Substitutions in a minibinder directed at TusB

A protein surface that mixes greasy and charged side chains poses a double problem: a binder must cover the nonpolar part without stranding the charges away from water. The target here, the bacterial sulfurtransferase complex subunit TusB, presents such a surface to an 89-residue minibinder. All structures and binding effects described below are computed predictions, not experimental observations.

Target sequence: MLVLIKSSPDTDEGRRGLKMARDLSADIVFLQDGVYFALSEMIDGFCGTAYATEEDLALRGLRDRVNGVKVVGWEELVDMMADEEKVIGAI

Starting binder sequence: SHNPFFFYFDVLYEMVENALRKPLDKEEIERAVRRFQRLIDKFEKELEEAEEGDEDDEFFFSSEEELEEFERIKKDIERLIKELKALNQ

This is the structural model for those sequences.
Amino acid sequence: MLVLIKSSPDTDEGRRGLKMARDLSADIVFLQDGVYFALSEMIDGFCGTAYATEEDLALRGLRDRVNGVKVVGWEELVDMMADEEKVIGAI
Amino acid sequence: SHNPFFFYFDVLYEMVENALRKPLDKEEIERAVRRFQRLIDKFEKELEEAEEGDEDDEFFFSSEEELEEFERIKKDIERLIKELKALNQ
């Protein structure tokens, strides 16, 4: 199961999305403003795999500042979404 | 409970736009189109299975207006994919 988060950590939507991914034991992909989660302690102790898109990180100048996430391009993200049994988002 | 009318089509729309902004060669365009079509087909299968099941599951659309909006977004994405194919010309 894959949860996609496009909302930033300073939004209710983004924080709710992270909680949902934890509750579902899902993997999570941060995209758009959601990539700011990769700079925060909010993903500490996340049991699934966390991803952030390279394109969104680069647009925000964050590529060298992320921690605790795997960086993926749009091609890999499409393959992940197609291969997952269920995709939720983008939140 | 959740209402899962959140769709990955907004993400797909952005990914097609990203592909349109890149200088892709013919093989890259063909691979991108195949990937996008595969994802559309997967989502249509999921929607079809949801419609065939009793729609008492809280993960389905909450109204026909949401379904109609989703179909409109799908058509917009298909148009963008045609634009991507046109770059081979």

Each round modifies the running best, initially the starting binder, and is compared with it.

Round 1, p.Phe7Val, gives a predicted loss. In the binder's first helix, the backbone of Phe7 hydrogen-bonds with that of target Gly89 and Ala90, and the variant cannot be placed reliably on the target. Valine branches close to the backbone and may disturb this pairing.

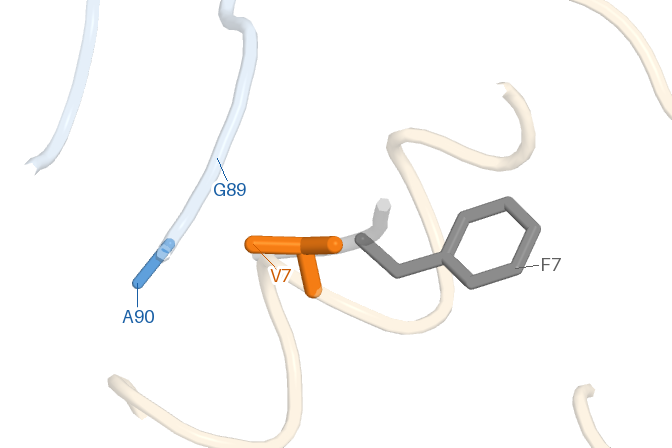
The p.Phe7Val substitution beside target Gly89 and Ala90, with the old side chain gray, the new one orange and target residues blue. The close-ups each come from a single predicted structure, whose polar contacts are dashed; the text counts only contacts that most of the models share.

In round 2, p.His2Val/p.Leu39Met comes out behind in the prediction. Binder His2, in a loop, originally rests against target Met20, while Leu39 in the second helix meets target Val78, Met81 and Ala82. The variant has no dependable binding arrangement, and neither substitution can be blamed individually.

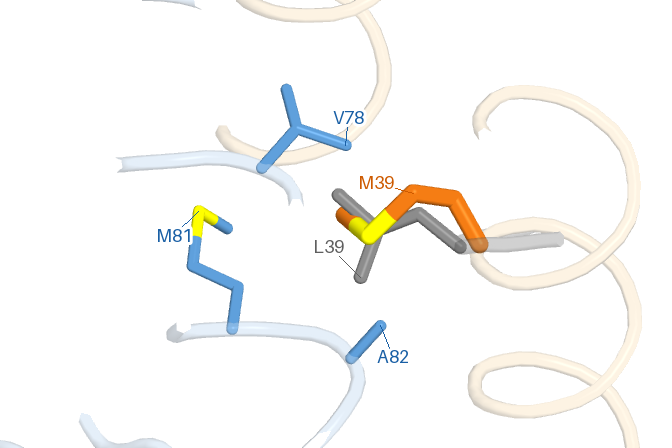
The p.Leu39Met substitution with target Val78, Met81 and Ala82.

Round 3 introduces p.Arg35Val, which is predicted to be damaging. From the binder's second helix, Arg35 forms salt bridges with target Glu75 and Asp79. Valine has neither the charge nor the reach for these, which may explain why the modelled complex becomes uncertain.

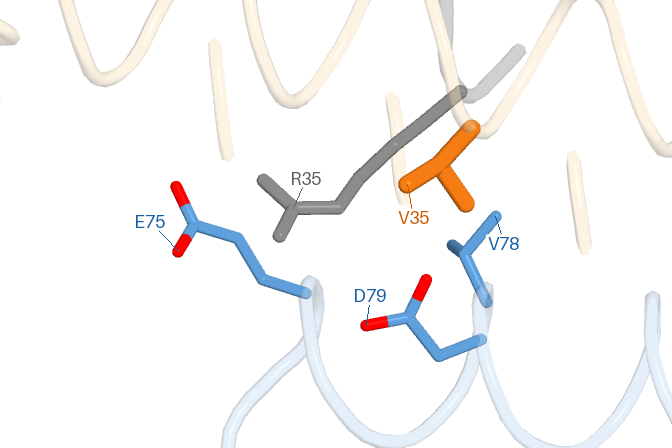
The p.Arg35Val substitution with target Glu75, Val78 and Asp79.

Round 4, p.Tyr8Gln/p.Asn18Arg, gives a large predicted gain. Both positions lie in the binder's first helix. Tyr8 contacts target Met81 and Val87 and pairs backbone to backbone with Gly89, whereas Gln8 lies against Val87 and hydrogen-bonds to its backbone. Asn18 has no consistent partner, but Arg18 extends along target Glu55 and Trp74 and forms salt bridges with Glu55 and Asp56. Elsewhere, binder Phe7 gains contact with target Leu4 and Lys6, and binder Arg35 loses its bridge to Glu75. Either substitution could contribute, and both enter the running best.

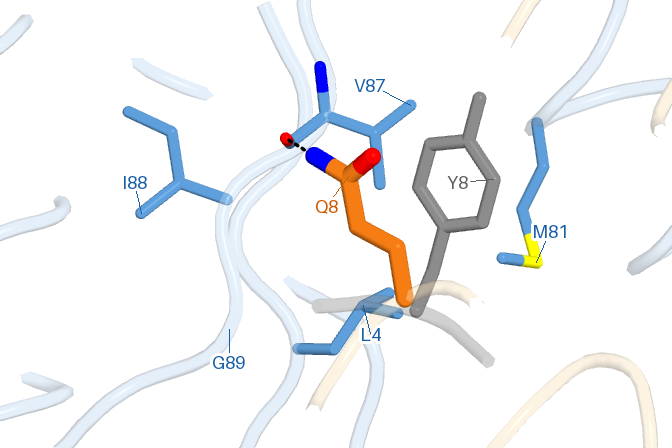
The p.Tyr8Gln substitution with target Leu4, Met81, Val87, Ile88 and Gly89.

In round 5, p.Arg18Lys falls far behind in the prediction. Although the positive charge is retained, no reliable complex emerges. Arginine's flat guanidinium group can donate hydrogen bonds in several directions, so it probably spans target Glu55 and Asp56, next to Trp74, better than lysine's compact amino group.

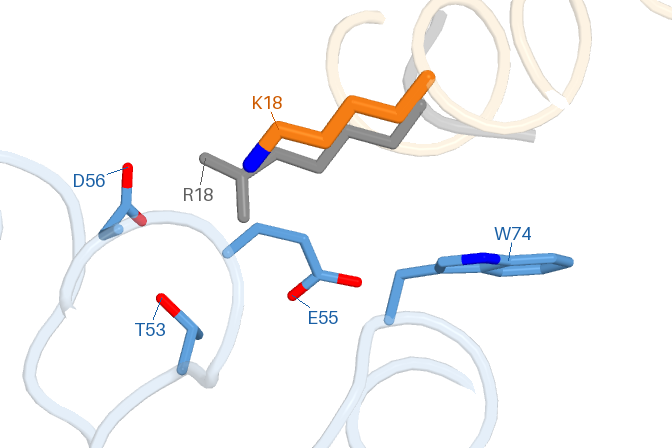
The p.Arg18Lys substitution with target Thr53, Glu55, Asp56 and Trp74.

Round 6 tests p.Leu39Thr, which is predicted to be tolerated, with about the same standing as the running best. Threonine keeps the contacts with target Met81 and Ala82 and trades nonpolar contact with Val78 for a hydrogen bond to its backbone. Binder Leu12 also reaches Val78, perhaps compensating for the smaller side chain. Leucine is retained.

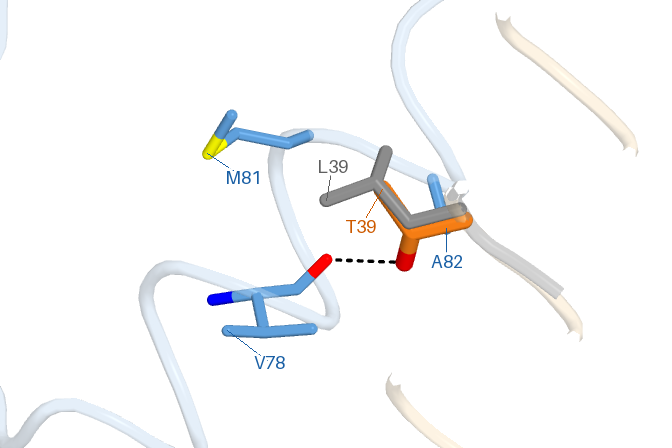
The p.Leu39Thr substitution with target Val78, Met81 and Ala82.

Round 7, p.Arg18Thr/p.Arg38Lys, brings a large predicted loss. Binder Thr18 still touches target Glu55 and Trp74, but the salt bridges to Glu55 and Asp56 disappear. In the second helix, Lys38 reproduces the arginine's contact with target Ala82 and its bridge to Asp83. Position 18 is therefore the likelier cause, consistent with round 5, although the pair is not separated.

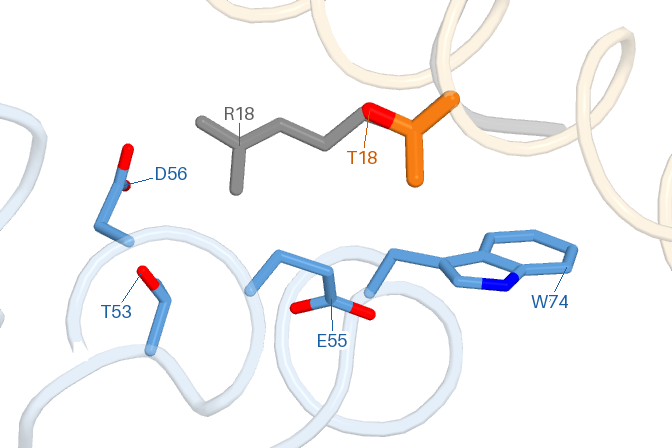
The p.Arg18Thr substitution with target Thr53, Glu55, Asp56 and Trp74.

In round 8, p.Phe36Leu greatly underperforms in silico. Phe36, in the binder's second helix, sits against target Trp74 and Val78, whereas leucine only grazes Trp74. The binder shifts, and its Gln8 loses the hydrogen bond to target Val87. The broad aromatic ring appears to seat the binder in a way that a smaller hydrophobic group cannot.

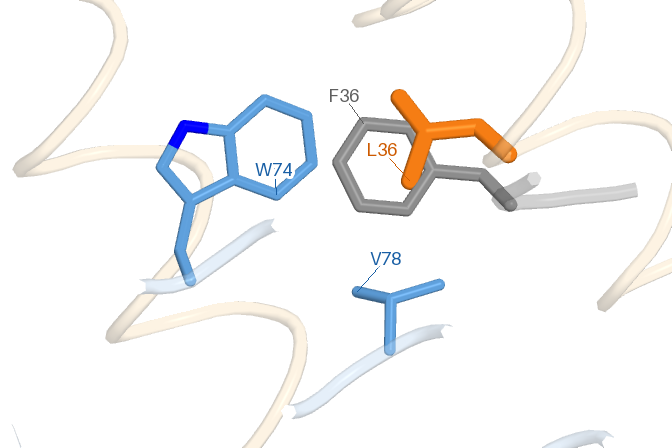
The p.Phe36Leu substitution with target Trp74 and Val78.

Round 9, p.Arg35Leu, is predicted to be damaging. Leucine preserves contact with target Glu75 and Asp79 but cannot form the salt bridge to Asp79. Binder Arg31 picks up a bridge to Glu75, which apparently does not make up for placing a nonpolar group against carboxylates.

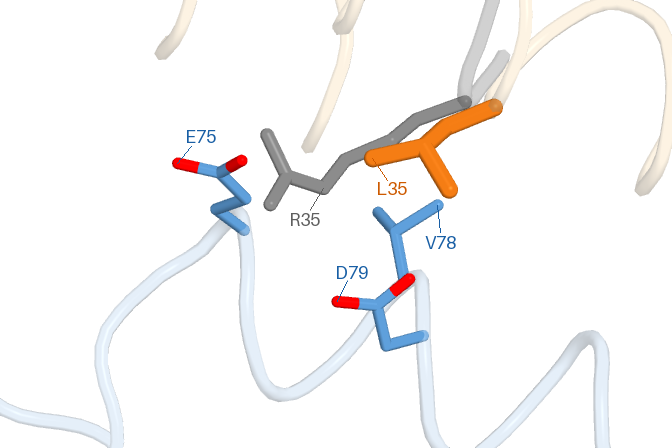
The p.Arg35Leu substitution with target Glu75, Val78 and Asp79.

With p.Arg35Met in round 10, the predicted loss is large. Methionine lies against target Val78 and Asp79, again without a salt bridge, and binder Arg31 again pairs with Glu75. The results for valine, leucine and methionine together suggest that this position needs positive charge. The contacts do not explain why methionine fares worse than leucine.

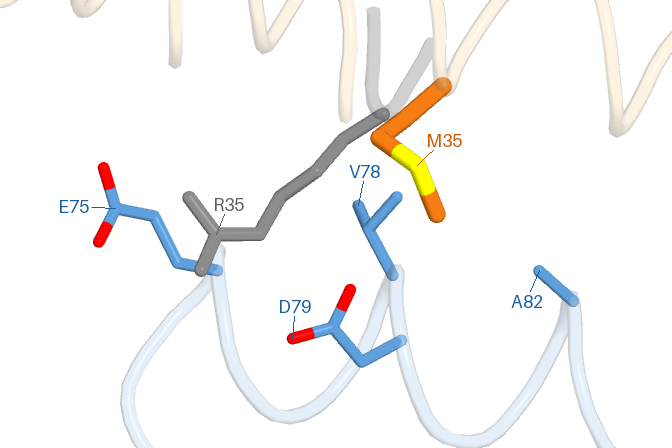
The p.Arg35Met substitution with target Glu75, Val78, Asp79 and Ala82.

Round 11, p.Leu39Gly, underperforms in silico. The contacts with target Val78, Met81 and Ala82 dwindle to a marginal one with Ala82. Since threonine is tolerated, the position probably needs some side-chain bulk rather than leucine specifically, and glycine may also loosen the helix.

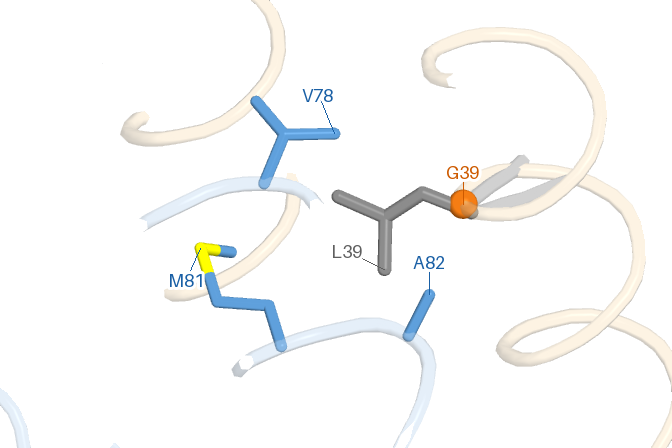
The p.Leu39Gly substitution with target Val78, Met81 and Ala82.

In round 12, p.Lys22Met/p.Phe36Ile comes out far behind in the prediction. Binder Lys22, in a loop, only skims target Glu55 and Trp74 in the running best, while Phe36 rests on Trp74 and Val78. The variant's placement is uncertain. Round 8 makes removal of the aromatic ring a plausible cause, but an effect of Met22 cannot be excluded.

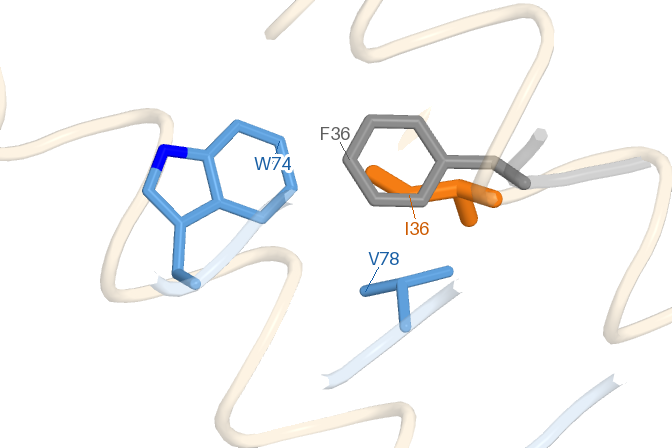
The p.Phe36Ile substitution with target Trp74 and Val78.

Round 13, p.Lys42Arg, is predicted to be strongly damaging. From the binder's second helix, Lys42 hydrogen-bonds to the backbone of target Met81 and Glu84 and touches Ala82. Arginine instead bonds to the backbone of Glu84 and Glu85 and lies along Glu85. Lysine's smaller tip may better fit the carbonyl groups at the end of this target helix.

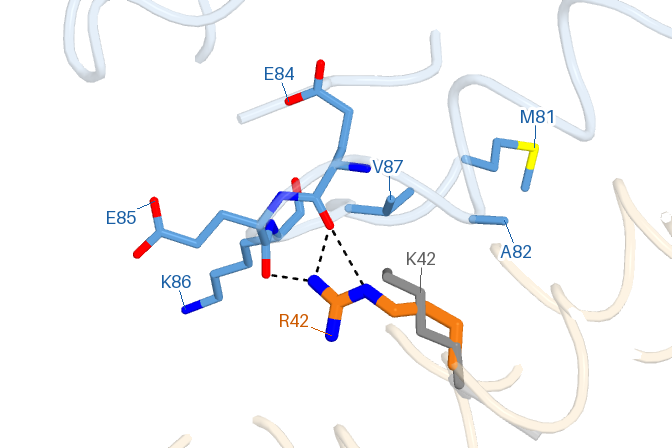
The p.Lys42Arg substitution with target Met81, Ala82, Glu84, Glu85, Lys86 and Val87.

Round 14 makes p.Glu14Arg and gives a large predicted loss. In the binder's first helix, Glu14 hydrogen-bonds to target Gln32 but sits near the like charge of Asp56. Reversing the charge might seem to relieve repulsion, yet no trustworthy complex results. Arginine may forfeit the Gln32 bond or approach target Lys6 and binder Arg18 unfavorably.

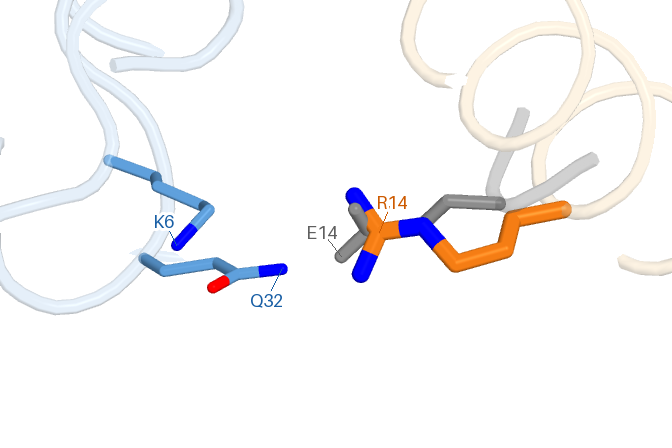
The p.Glu14Arg substitution with target Lys6 and Gln32.

In round 15, p.Phe7Glu outperforms the running best in silico. Of the ring's contacts with target Leu4, Lys6 and Gly89, glutamate keeps only Gly89, while binder Gln8 gains contact with target Met81 and binder Val11 with target Leu31. Unlike valine in round 1, glutamate suits a helix and complements the charge of nearby Lys6. That may help, although no salt bridge appears in this model. The substitution is carried forward.

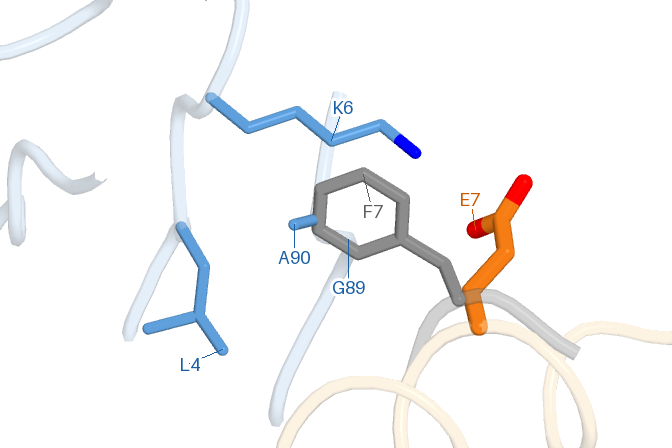
The p.Phe7Glu substitution with target Leu4, Lys6, Gly89 and Ala90.

Round 16, p.Lys22Ala, is predicted to be advantageous. Lys22 now rests against target Trp74, which alanine scarcely reaches, and binder Arg18 and Leu24 gain contact with that ring. Shortening the loop side chain may leave room for these neighbors, something the long methionine of round 12 would not do. This substitution is also kept.

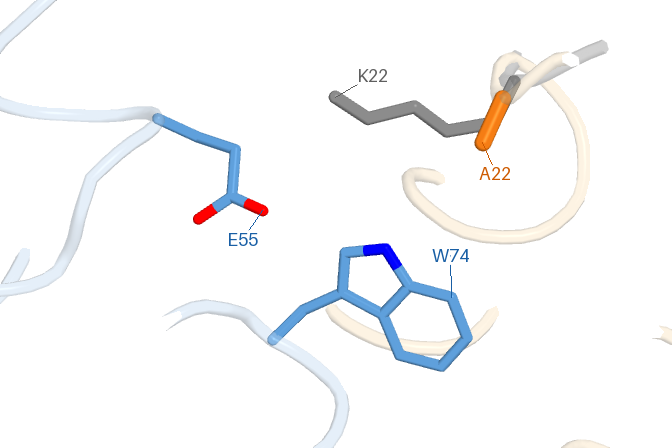
The p.Lys22Ala substitution with target Glu55 and Trp74.

The best design overall carries p.Phe7Glu/p.Tyr8Gln/p.Asn18Arg/p.Lys22Ala and comes out far ahead of the starting binder in the prediction. Its interface is modelled with confidence and includes a salt bridge between binder Glu7 and target Lys6.

Final binder sequence: SHNPFFEQFDVLYEMVERALRAPLDKEEIERAVRRFQRLIDKFEKELEEAEEGDEDDEFFFSSEEELEEFERIKKDIERLIKELKALNQ

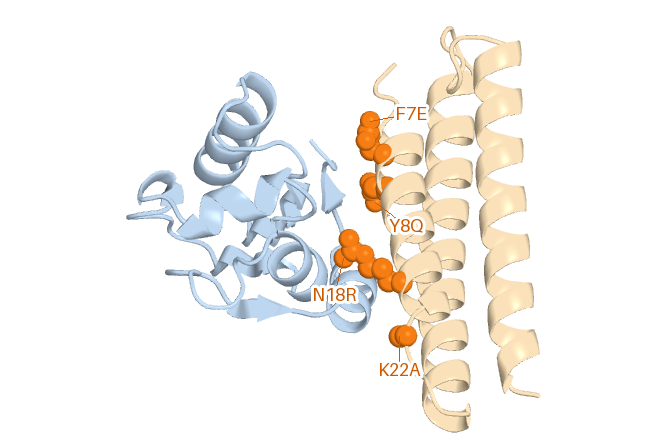
The final complex, with the target pale blue, the binder pale orange and side chains that differ from the start shown as orange spheres.

On this target, the predictions favor nonpolar cover for Trp74, Leu77, Val78, Met81 and Ala82. The binder supplies it through Val11, Met15, Ala19, Leu24 and Ala32, none of them varied here, together with an aromatic ring at position 36 and leucine or threonine at 39. A small residue is favored at binder position 22, beside target Trp74.

Around this core, the predictions favor specific polar partners: binder Arg18 for target Glu55 and Asp56, binder Arg35 for target Asp79, and binder Lys42 for the target backbone at Met81 and Glu84. Binder Arg38 pairs with target Asp83, binder Glu14 with target Gln32, and binder Glu7 with target Lys6. Binder Gln8 bonds to the backbone of target Val87, though its benefit is not isolated. The changes to avoid in the binder, according to the predictions, are valine at 7, charge reversal at 14, nonpolar residues at 35, loss of the ring at 36 and glycine at 39. Exchanges between lysine and arginine at 18 and 42 are also disfavored, suggesting that shape matters there as well as charge.